Design review of a nanobody against a Nocardia ferredoxin

The target was a ferredoxin from Nocardia, or possibly one domain of it. The site lay across helical surface, an adjoining loop and the C-terminal tail, and mixed charged side chains with small hydrophobic patches.

Target sequence: MTDLTIQNAINHLLGCHRRCEHQITESLGRGGEHATARHVQTLRDCSELCRVAGDMLDRNSEWDSRVCELTARVCTDTAERCDRLGETACASVCRAAAEACHAFVSAAAV

Starting nanobody sequence: EVQLVESGGGVVQPGRSLRLSCAASGFTFSDYYMHWVRQAPGKGLEWIGNIATLGLTGYNPSLKSLVTISRDDSTNTLYLQMNSLRAEDTAIYYCARPKGPLKPPRKISALAYWGKGTLVTVSS

Structure prediction before any mutation:
């Protein structure tokens, strides 16, 4: 695994964490379908996992790959939910974080 | 004792599909990345791809459209589906496991346990 792949994942994860935090405030302000307990909880879970995964990658935790596997799945689900609600900026950031996690987790053995 | 046993190899016509299996025992299968590697006659080892503990896959870019890796943790079995086989896919196919759990290895040399391999011959 190159340092660039790890740094790319950390950067996207921290960006996704911050975007999801901003999205919670925006979604609560819009109300309706955006402010449901389920959607807000989805954004919170994604935000928290991204922060944790980024921190674990930074310290080379023995669990970093496993957390990134889970985080990739949660970010993908969050992106799909955000797209359905027209929260396209958040969806894009979550999708990029999911892709970066996948690249880290599935790196080629050469 | 860690054991990996490949099966499903044989002679197959070009253009056909083939599914290889790898039966694993002696370790907690679900905790490990699993890999497929092949070696064509007179050639070096070629990494095919891997599958992570929760099922995310990575592939050699040159083979990505031709192969699919899956795992069944309830039967401790790793699979390789190969489609549109060509003569150049003739090789011994190995399943392999990294030395330690949970982390992706960065080199083929970090794959500590190997099966004996199963021969796939693609011939008219």
């Amino acid at each position: 695994m190159t340092d660039l792949t790890i740094q790319n994942a950390i950067n996207h994860l921290l960006g996704c964490h911050r975007r999801c935090e901003h999205q919670i405030t925006e979604s609560l302000g819009r109300g309706g379908e955006h402010a449901t307990a389920r959607h807000v909880q989805t954004l919170r879970d994604c935000s928290e996992l991204c922060r944790v995964a980024g921190d674990m990658l930074d310290r080379n935790s023995e669990w970093d790959s496993r957390v990134c596997e889970l985080t990739a799945r949660v970010c993908t689900d969050t992106a799909e939910r955000c797209d359905r609600l027209g929260e396209t900026a958040c969806a894009s950031v979550c999708r990029a974080a999911a892709e970066a996690c996948h690249a880290f987790v599935s790196a080629a053995a050469v | 004792e860690v054991q990996l046993v490949e099966s499903g190899g044989g002679v197959v016509q070009p253009g056909r599909s083939l599914r290889l299996s790898c039966a694993a025992s002696g370790f907690t299968f679900s905790d490990y990345y699993m890999h497929w590697v092949r070696q064509a006659p007179g050639k070096g080892l070629e990494w095919i791809g891997n599958i992570a503990t929760l099922g995310l896959t990575g592939y050699n870019p040159s083979l990505k459209s031709l192969v699919t890796i899956s795992r069944d943790d309830s039967t401790n079995t790793l699979y390789l589906q190969m489609n549109s086989l060509r003569a150049e896919d003739t090789a011994i196919y190995y399943c392999a496991r990294p030395k330690g759990p949970l982390k992706p290895p960065r080199k083929i040399s970090a794959l500590a346990y190997w099966g004996k391999g199963t021969l796939v011959t693609v011939s008219s």

All structures and binding outcomes here were computed, and none was checked by experiment. Numbering runs sequentially along each chain and follows no antibody scheme.

In the starting model, the binder's CDR1 met target S65, R66 and V105, while CDR2 lay against target R66, E69, R73, H102, V105 and S106. CDR3 reached the target stretch from N60 to R66 and both chain ends, and framework W47 rested on target A108 and A109. Each trial mutated the parent sequence, meaning the best design at that point, and only an improvement replaced it.

In trial 1, the L56D and P104G mutations severely compromised predicted affinity. Binder L56 had rested against target H102 and V105, binder P104 had only grazed the surface, and the variant could not be placed reliably. An aspartate near target E69 may have been repelled, or glycine may have loosened CDR3.

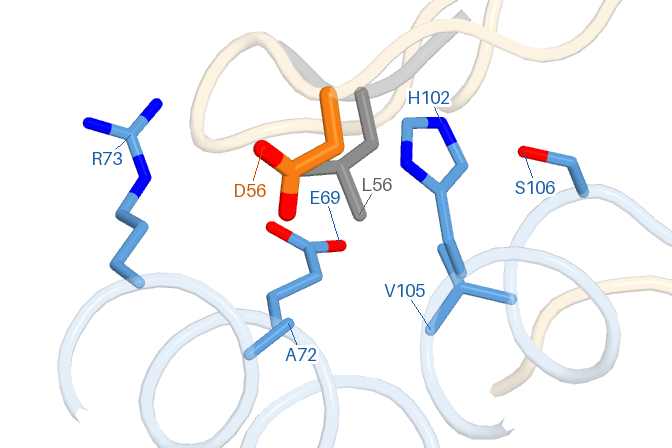
L56D is shown near target E69, H102 and V105, with the old side chain gray, the new one orange and target residues blue. Each close-up shows one of several predicted models, with close polar atoms joined by dashes; the text counts only contacts that most of the models share.

All told, the T53D and K107R variant of trial 2 was predicted to bind far more weakly. Binder T53 had hydrogen-bonded to target R66 and E69, whereas binder K107 had hardly met the tail. No dependable complex emerged. Acid beside target E69 was a plausible cause, although the conservative arginine substitution was not tested separately.

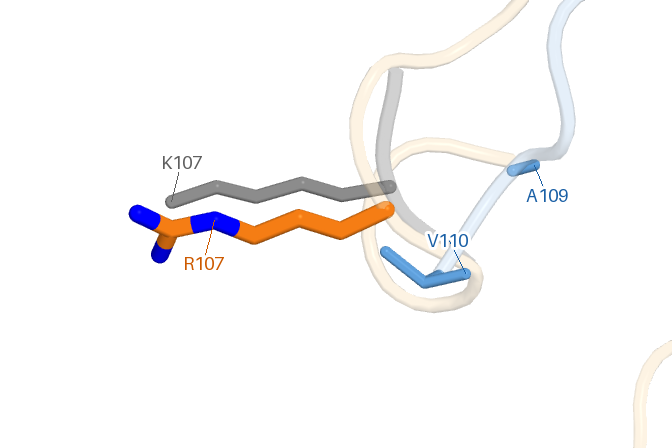
K107R is overlaid on the parent pose beside target A109 and V110.

With Y33M and G58L in trial 3, modelled binding deteriorated sharply, and the binder's position became uncertain. Binder Y33 had hydrogen-bonded to target S65 and the V105 backbone, and methionine has no hydroxyl to do the same. Leucine also added bulk where binder G58 had skimmed target S106, so either change could have been responsible.

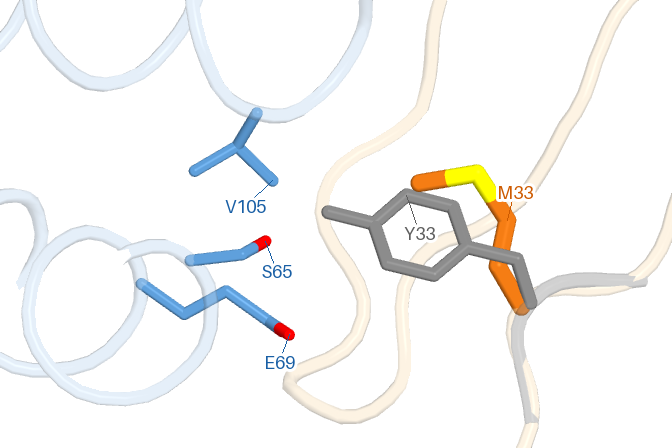
Y33M is overlaid on the parent pose with target S65, E69 and V105.

In trial 4, T57L and I108R left the nanobody about as good a predicted binder as before. Binder L57 kept the backbone hydrogen bond to target H102 but lost that to S106. Binder R108 settled against target V110, while binder R106 lost its backbone bond there. Gains and losses apparently balanced, and neither mutation was kept.

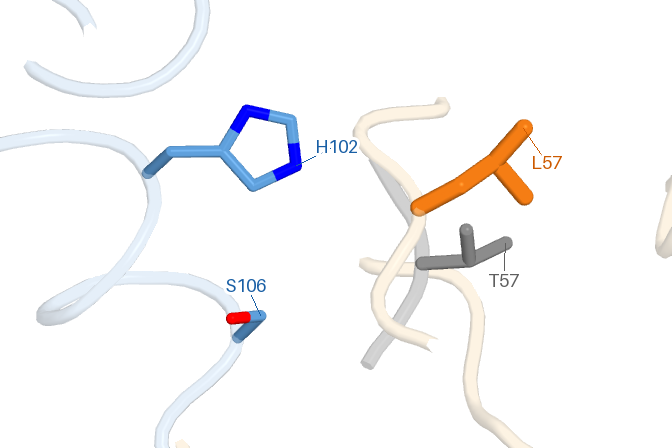
T57L is shown beside target H102 and S106.

The binder with L56T and L102R, in trial 5, was expected to bind more avidly than the parent sequence. Binder T56 retained leucine's contacts with target H102 and V105 and added side-chain and backbone hydrogen bonds to target E69. Binder R102 still lay against target W63 and R66 but now formed a salt bridge with E62. Each mutation gave a target carboxylate a partner, so neither could take sole credit. Both were carried forward.

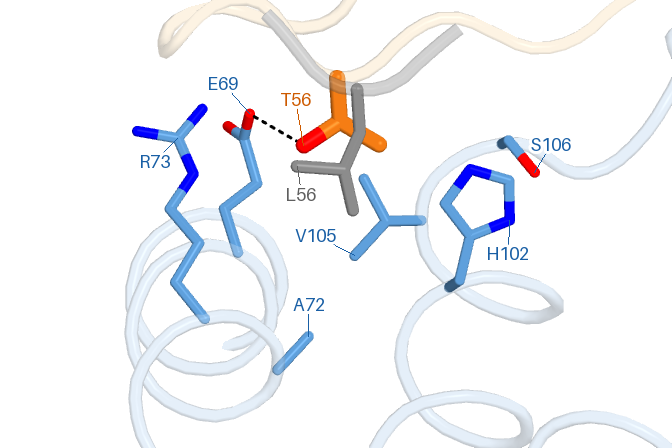
L56T is shown among target E69, R73, H102 and V105.

In trial 6, the T53L and P104N mutations boosted predicted affinity. Binder L53 gave up threonine's side-chain hydrogen bonds to target R66 and E69 but kept the backbone bond to E69. Binder N104 hydrogen-bonded to the backbone of target V105 and A107, where proline had offered no donor. Elsewhere, binder Y33 gained packing against target S65, and binder K103 lost its packing against E62. The hydroxyl at binder position 53 thus appeared dispensable, and both mutations joined the parent sequence.

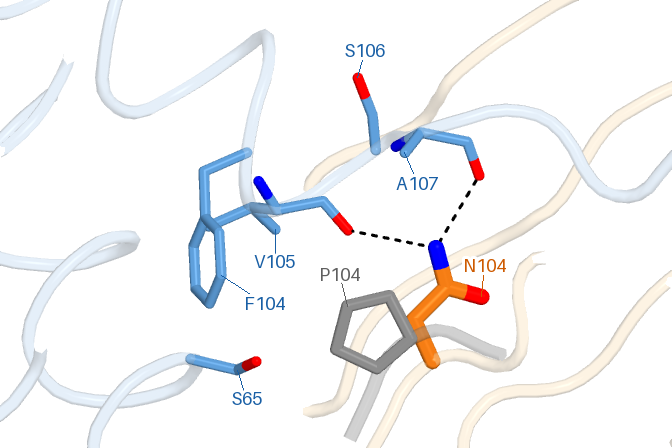
P104N is shown with target S65, F104, V105 and A107.

The A52K and R106V variant of trial 7 bound far more weakly by prediction and had no trustworthy bound arrangement. Binder A52 had sat against target E69, where lysine may have been too long despite its complementary charge. Binder R106 had contacted target A107 and paired with the V110 backbone, an arrangement that a branched valine might have disturbed.

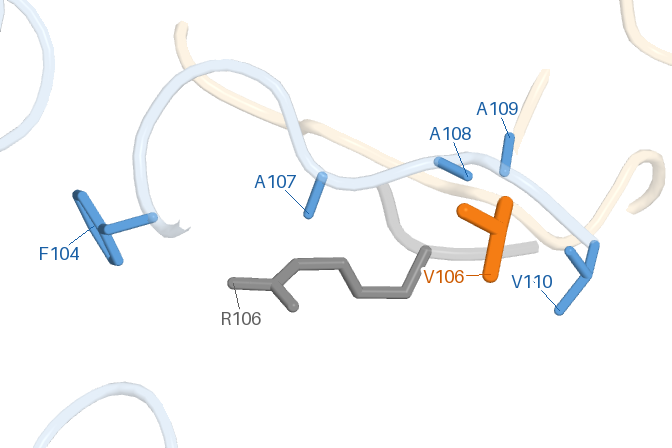
R106V is overlaid on the parent pose near target A107, A109 and V110.

Computed binding fell steeply with D31G and N50D in trial 8, and the complex could not be modelled with confidence. By then binder D31 only brushed target R66, but binder N50 hydrogen-bonded to the backbone of target A107. Aspartate cannot donate a hydrogen bond as asparagine does, which made N50D the likelier, though unproven, cause.

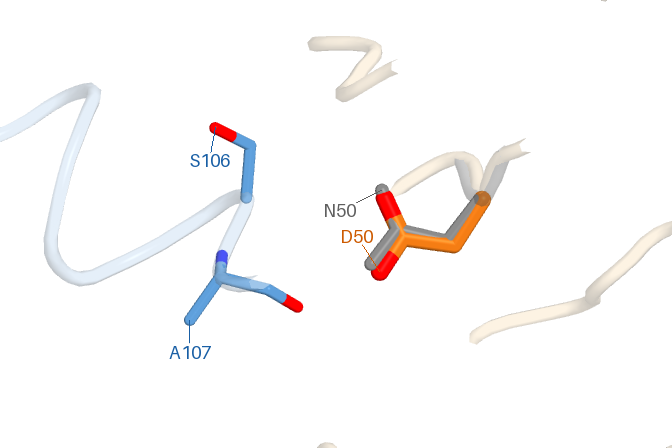
N50D is overlaid on the parent pose beside target S106 and A107.

In trial 9, T56E and K107V left a much weaker predicted binder with no settled placement. Binder K107 had made only glancing contact with the tail, whereas binder T56 had hydrogen-bonded to target E69. Glutamate probably set one carboxylate against another, consistent with the result for aspartate in trial 1.

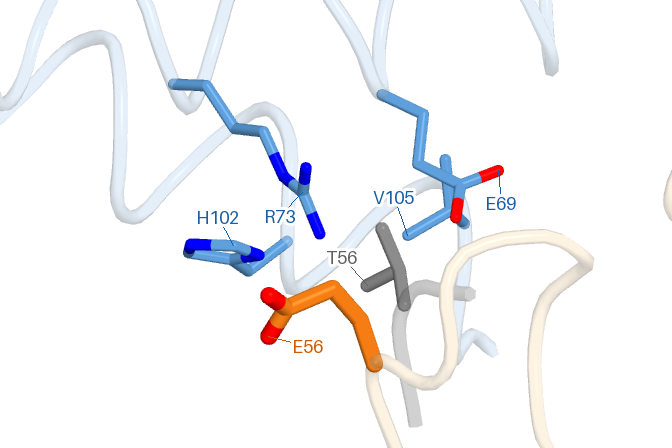
T56E is shown with target E69, R73, H102 and V105.

The binder with L53Q and L54N, in trial 10, was expected to bind far less avidly than the parent sequence. Both leucines had made backbone hydrogen bonds to target E69, and binder L54 had also bonded to R73 and leaned on R66 and E69. No reliable complex was obtained. Polar replacements could in principle keep backbone bonds, so lost packing or an altered loop shape seemed more likely.

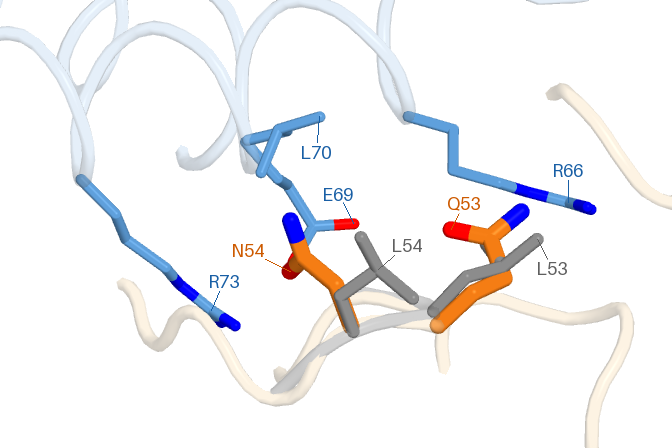
L53Q and L54N are overlaid on the parent pose near target R66, E69, L70 and R73.

In trial 11, the T56S and R102Y mutations spared predicted affinity. Binder S56 kept the hydrogen bonds to target E69 while losing packing against H102 and V105, suggesting that the hydroxyl mattered more than threonine's methyl group. Binder Y102 exchanged the salt bridge with target E62 for packing against R66. Other contacts shifted in both directions, with binder T57 gaining a bond to target S106 and binder Y33 losing its bond to S65. The parent sequence was retained.

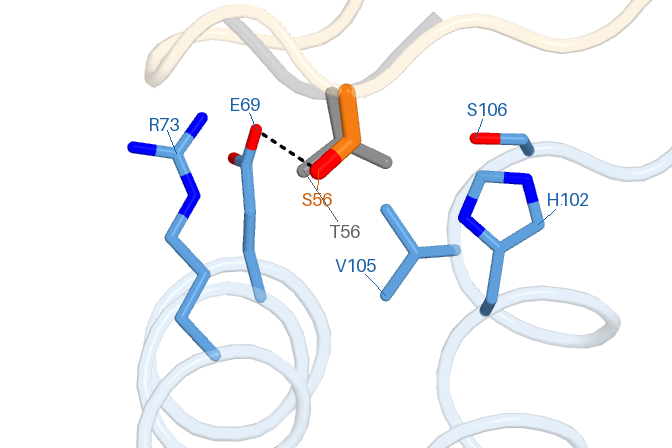
T56S is shown near target E69, R73, H102 and V105.

Overall, the N104P and P105V variant of trial 12 was predicted to bind more strongly. The restored binder P104 gave up asparagine's hydrogen bonds and nestled against target F104, while binder V105, like the proline before it, scarcely met the tail. Binder L53 gained contact with target R66 and binder T56 a hydrogen bond to R73, although binder R102 came close to the like-charged R66. The contacts at the mutated positions did not clearly explain the gain, and moving the proline may have reshaped CDR3. Both mutations were carried forward.

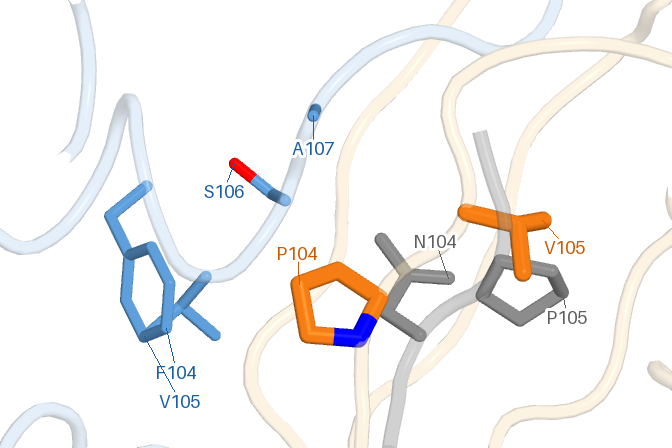
N104P and P105V are shown with target F104, V105, S106 and A107.

With T56I and R102L in trial 13, modelled binding deteriorated greatly. Binder I56 kept the backbone bond to target E69 and lay against H102 and V105, but lost the side-chain hydrogen bonds to E69 and R73. Binder L102 touched target W63 and could not bridge to E62. Since trial 11 had tolerated losing that bridge, the missing hydroxyl was the stronger suspect.

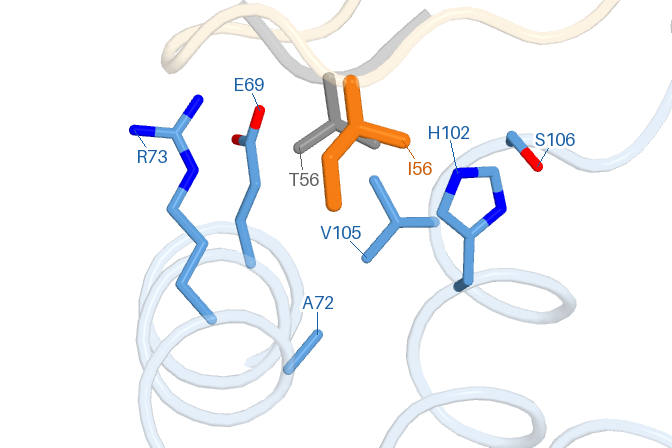
T56I is shown among target E69, R73, H102 and V105.

In trial 14, T56I and R106E made the nanobody a far weaker binder in the prediction. Isoleucine again lacked threonine's side-chain hydrogen bonds. Binder E106 rested on target M1, having lost arginine's salt bridge with target D3, its contact with A107 and its backbone pairing with V110. The charge reversal looked unfavorable, but its cost could not be separated from that of T56I.

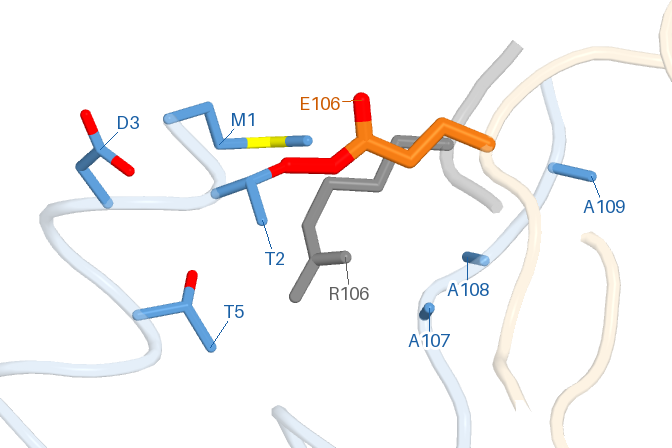
R106E is shown with target M1, D3 and A107.

The binder with A52K and V105W, in trial 15, was expected to bind much less avidly, and its position on the target was unresolved. Lysine again replaced the small alanine facing target E69, which supported the idea of crowding. However, tryptophan also added considerable bulk where binder V105 had lightly touched the tail.

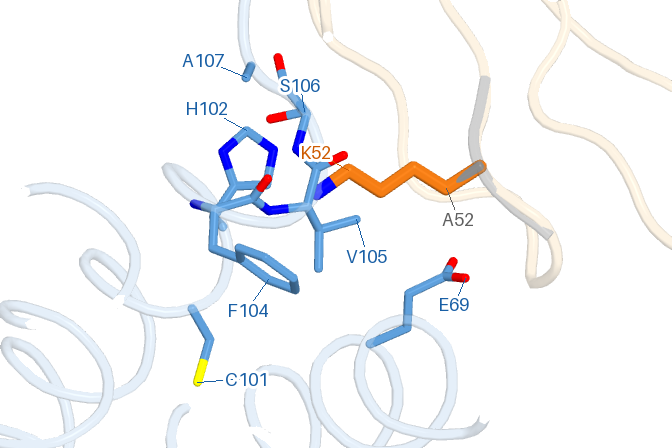
A52K is overlaid on the parent pose near target E69, H102 and V105.

In trial 16, the A52R and I108F mutations heavily compromised computed affinity, leaving no credible complex. Arginine, like lysine, may not have fitted against target E69. Binder I108 had lain against target A109 and paired with the V110 backbone, so phenylalanine could also have upset the hold on the tail.

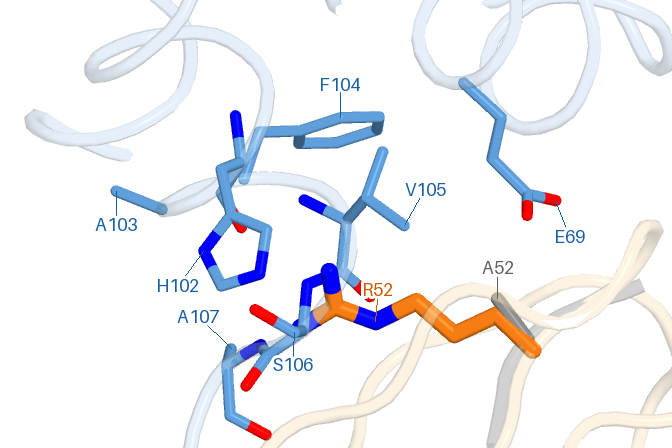
A52R is overlaid on the parent pose with target E69, H102 and V105.

Taken together, G58H and R102V in trial 17 gave far weaker predicted binding and an uncertain placement. Valine could not reproduce the salt bridge from binder R102 to target E62 and, unlike tyrosine, was perhaps too short to reach R66. Histidine may also have crowded target S106, as leucine at binder position 58 might have done in trial 3.

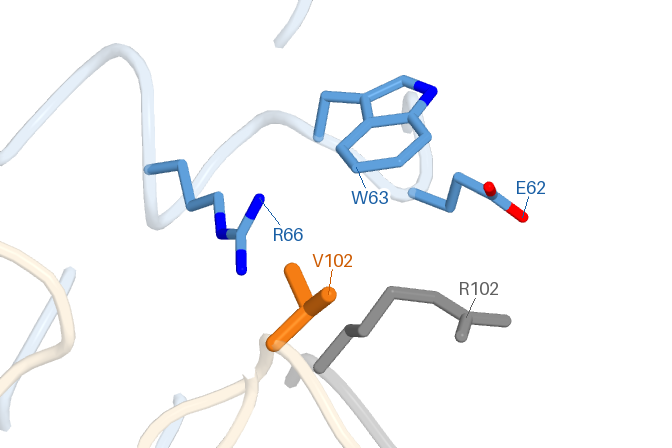
R102V is shown beside target E62, W63 and R66.

With L54H and T56F in trial 18, modelled binding dropped far below that of the parent sequence, and no bound geometry was well supported. Phenylalanine removed the hydroxyl serving target E69 and R73 and introduced a large ring. Histidine replaced a leucine that had fitted against target R66 and E69. Either could have dislodged CDR2.

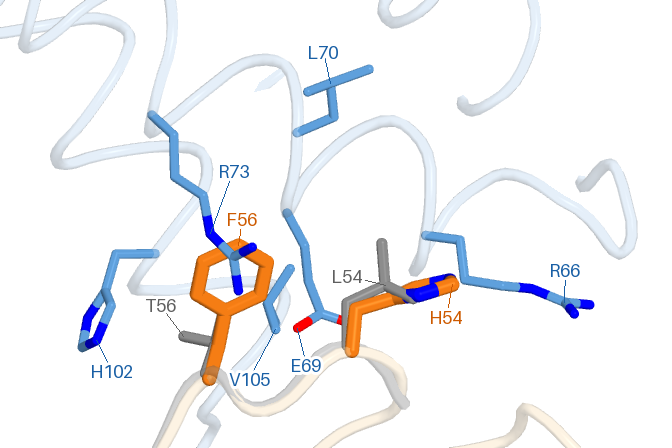
L54H and T56F are overlaid on the parent pose near target R66, E69, R73 and H102.

The best design was that of trial 12, with a confidently modelled interface and far better predicted binding than the start. It differed from the starting nanobody by T53L, L56T, L102R and P105V.

Final sequence: EVQLVESGGGVVQPGRSLRLSCAASGFTFSDYYMHWVRQAPGKGLEWIGNIALLGTTGYNPSLKSLVTISRDDSTNTLYLQMNSLRAEDTAIYYCARPKGPRKPVRKISALAYWGKGTLVTVSS

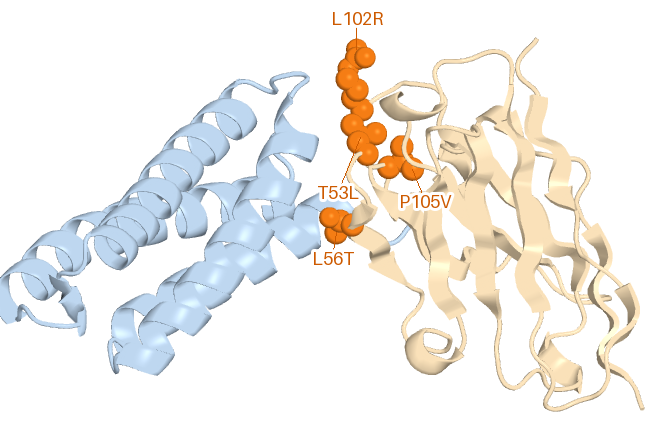
The whole final complex is shown with the target pale blue, the binder pale orange and side chains that differ from the start as orange spheres.

Against this target, the predictions favored a CDR2 fitted closely around target E69, with backbone hydrogen bonds from binder positions 53 to 56. The clearest preference was for a small hydroxyl side chain at binder position 56, where threonine featured in the best design and serene was tolerated. Leucines suited positions 53 and 54, against target R66, and the favored designs kept alanine at 52 and glycine at 58. They also kept binder Y33 and N50 as hydrogen-bonding partners, and the unvaried W47 against the tail.

In CDR3, the predictions favored basic side chains facing target acids: binder R102 with E62, the unvaried K103 with D64, and R106 with D3, although tyrosine was tolerated at 102. Binder P104 followed by valine was the best combination tried at those positions, and binder R106 and I108 held the backbone of target V110. The predictions disfavored variants with acids at binder positions 50, 53, 56 or 106, long basic residues at 52, polar residues at 54, isoleucine or phenylalanine at 56, or bulk at 58. Because every trial changed two residues, these preferences remained inferences, best supported where a position was varied repeatedly.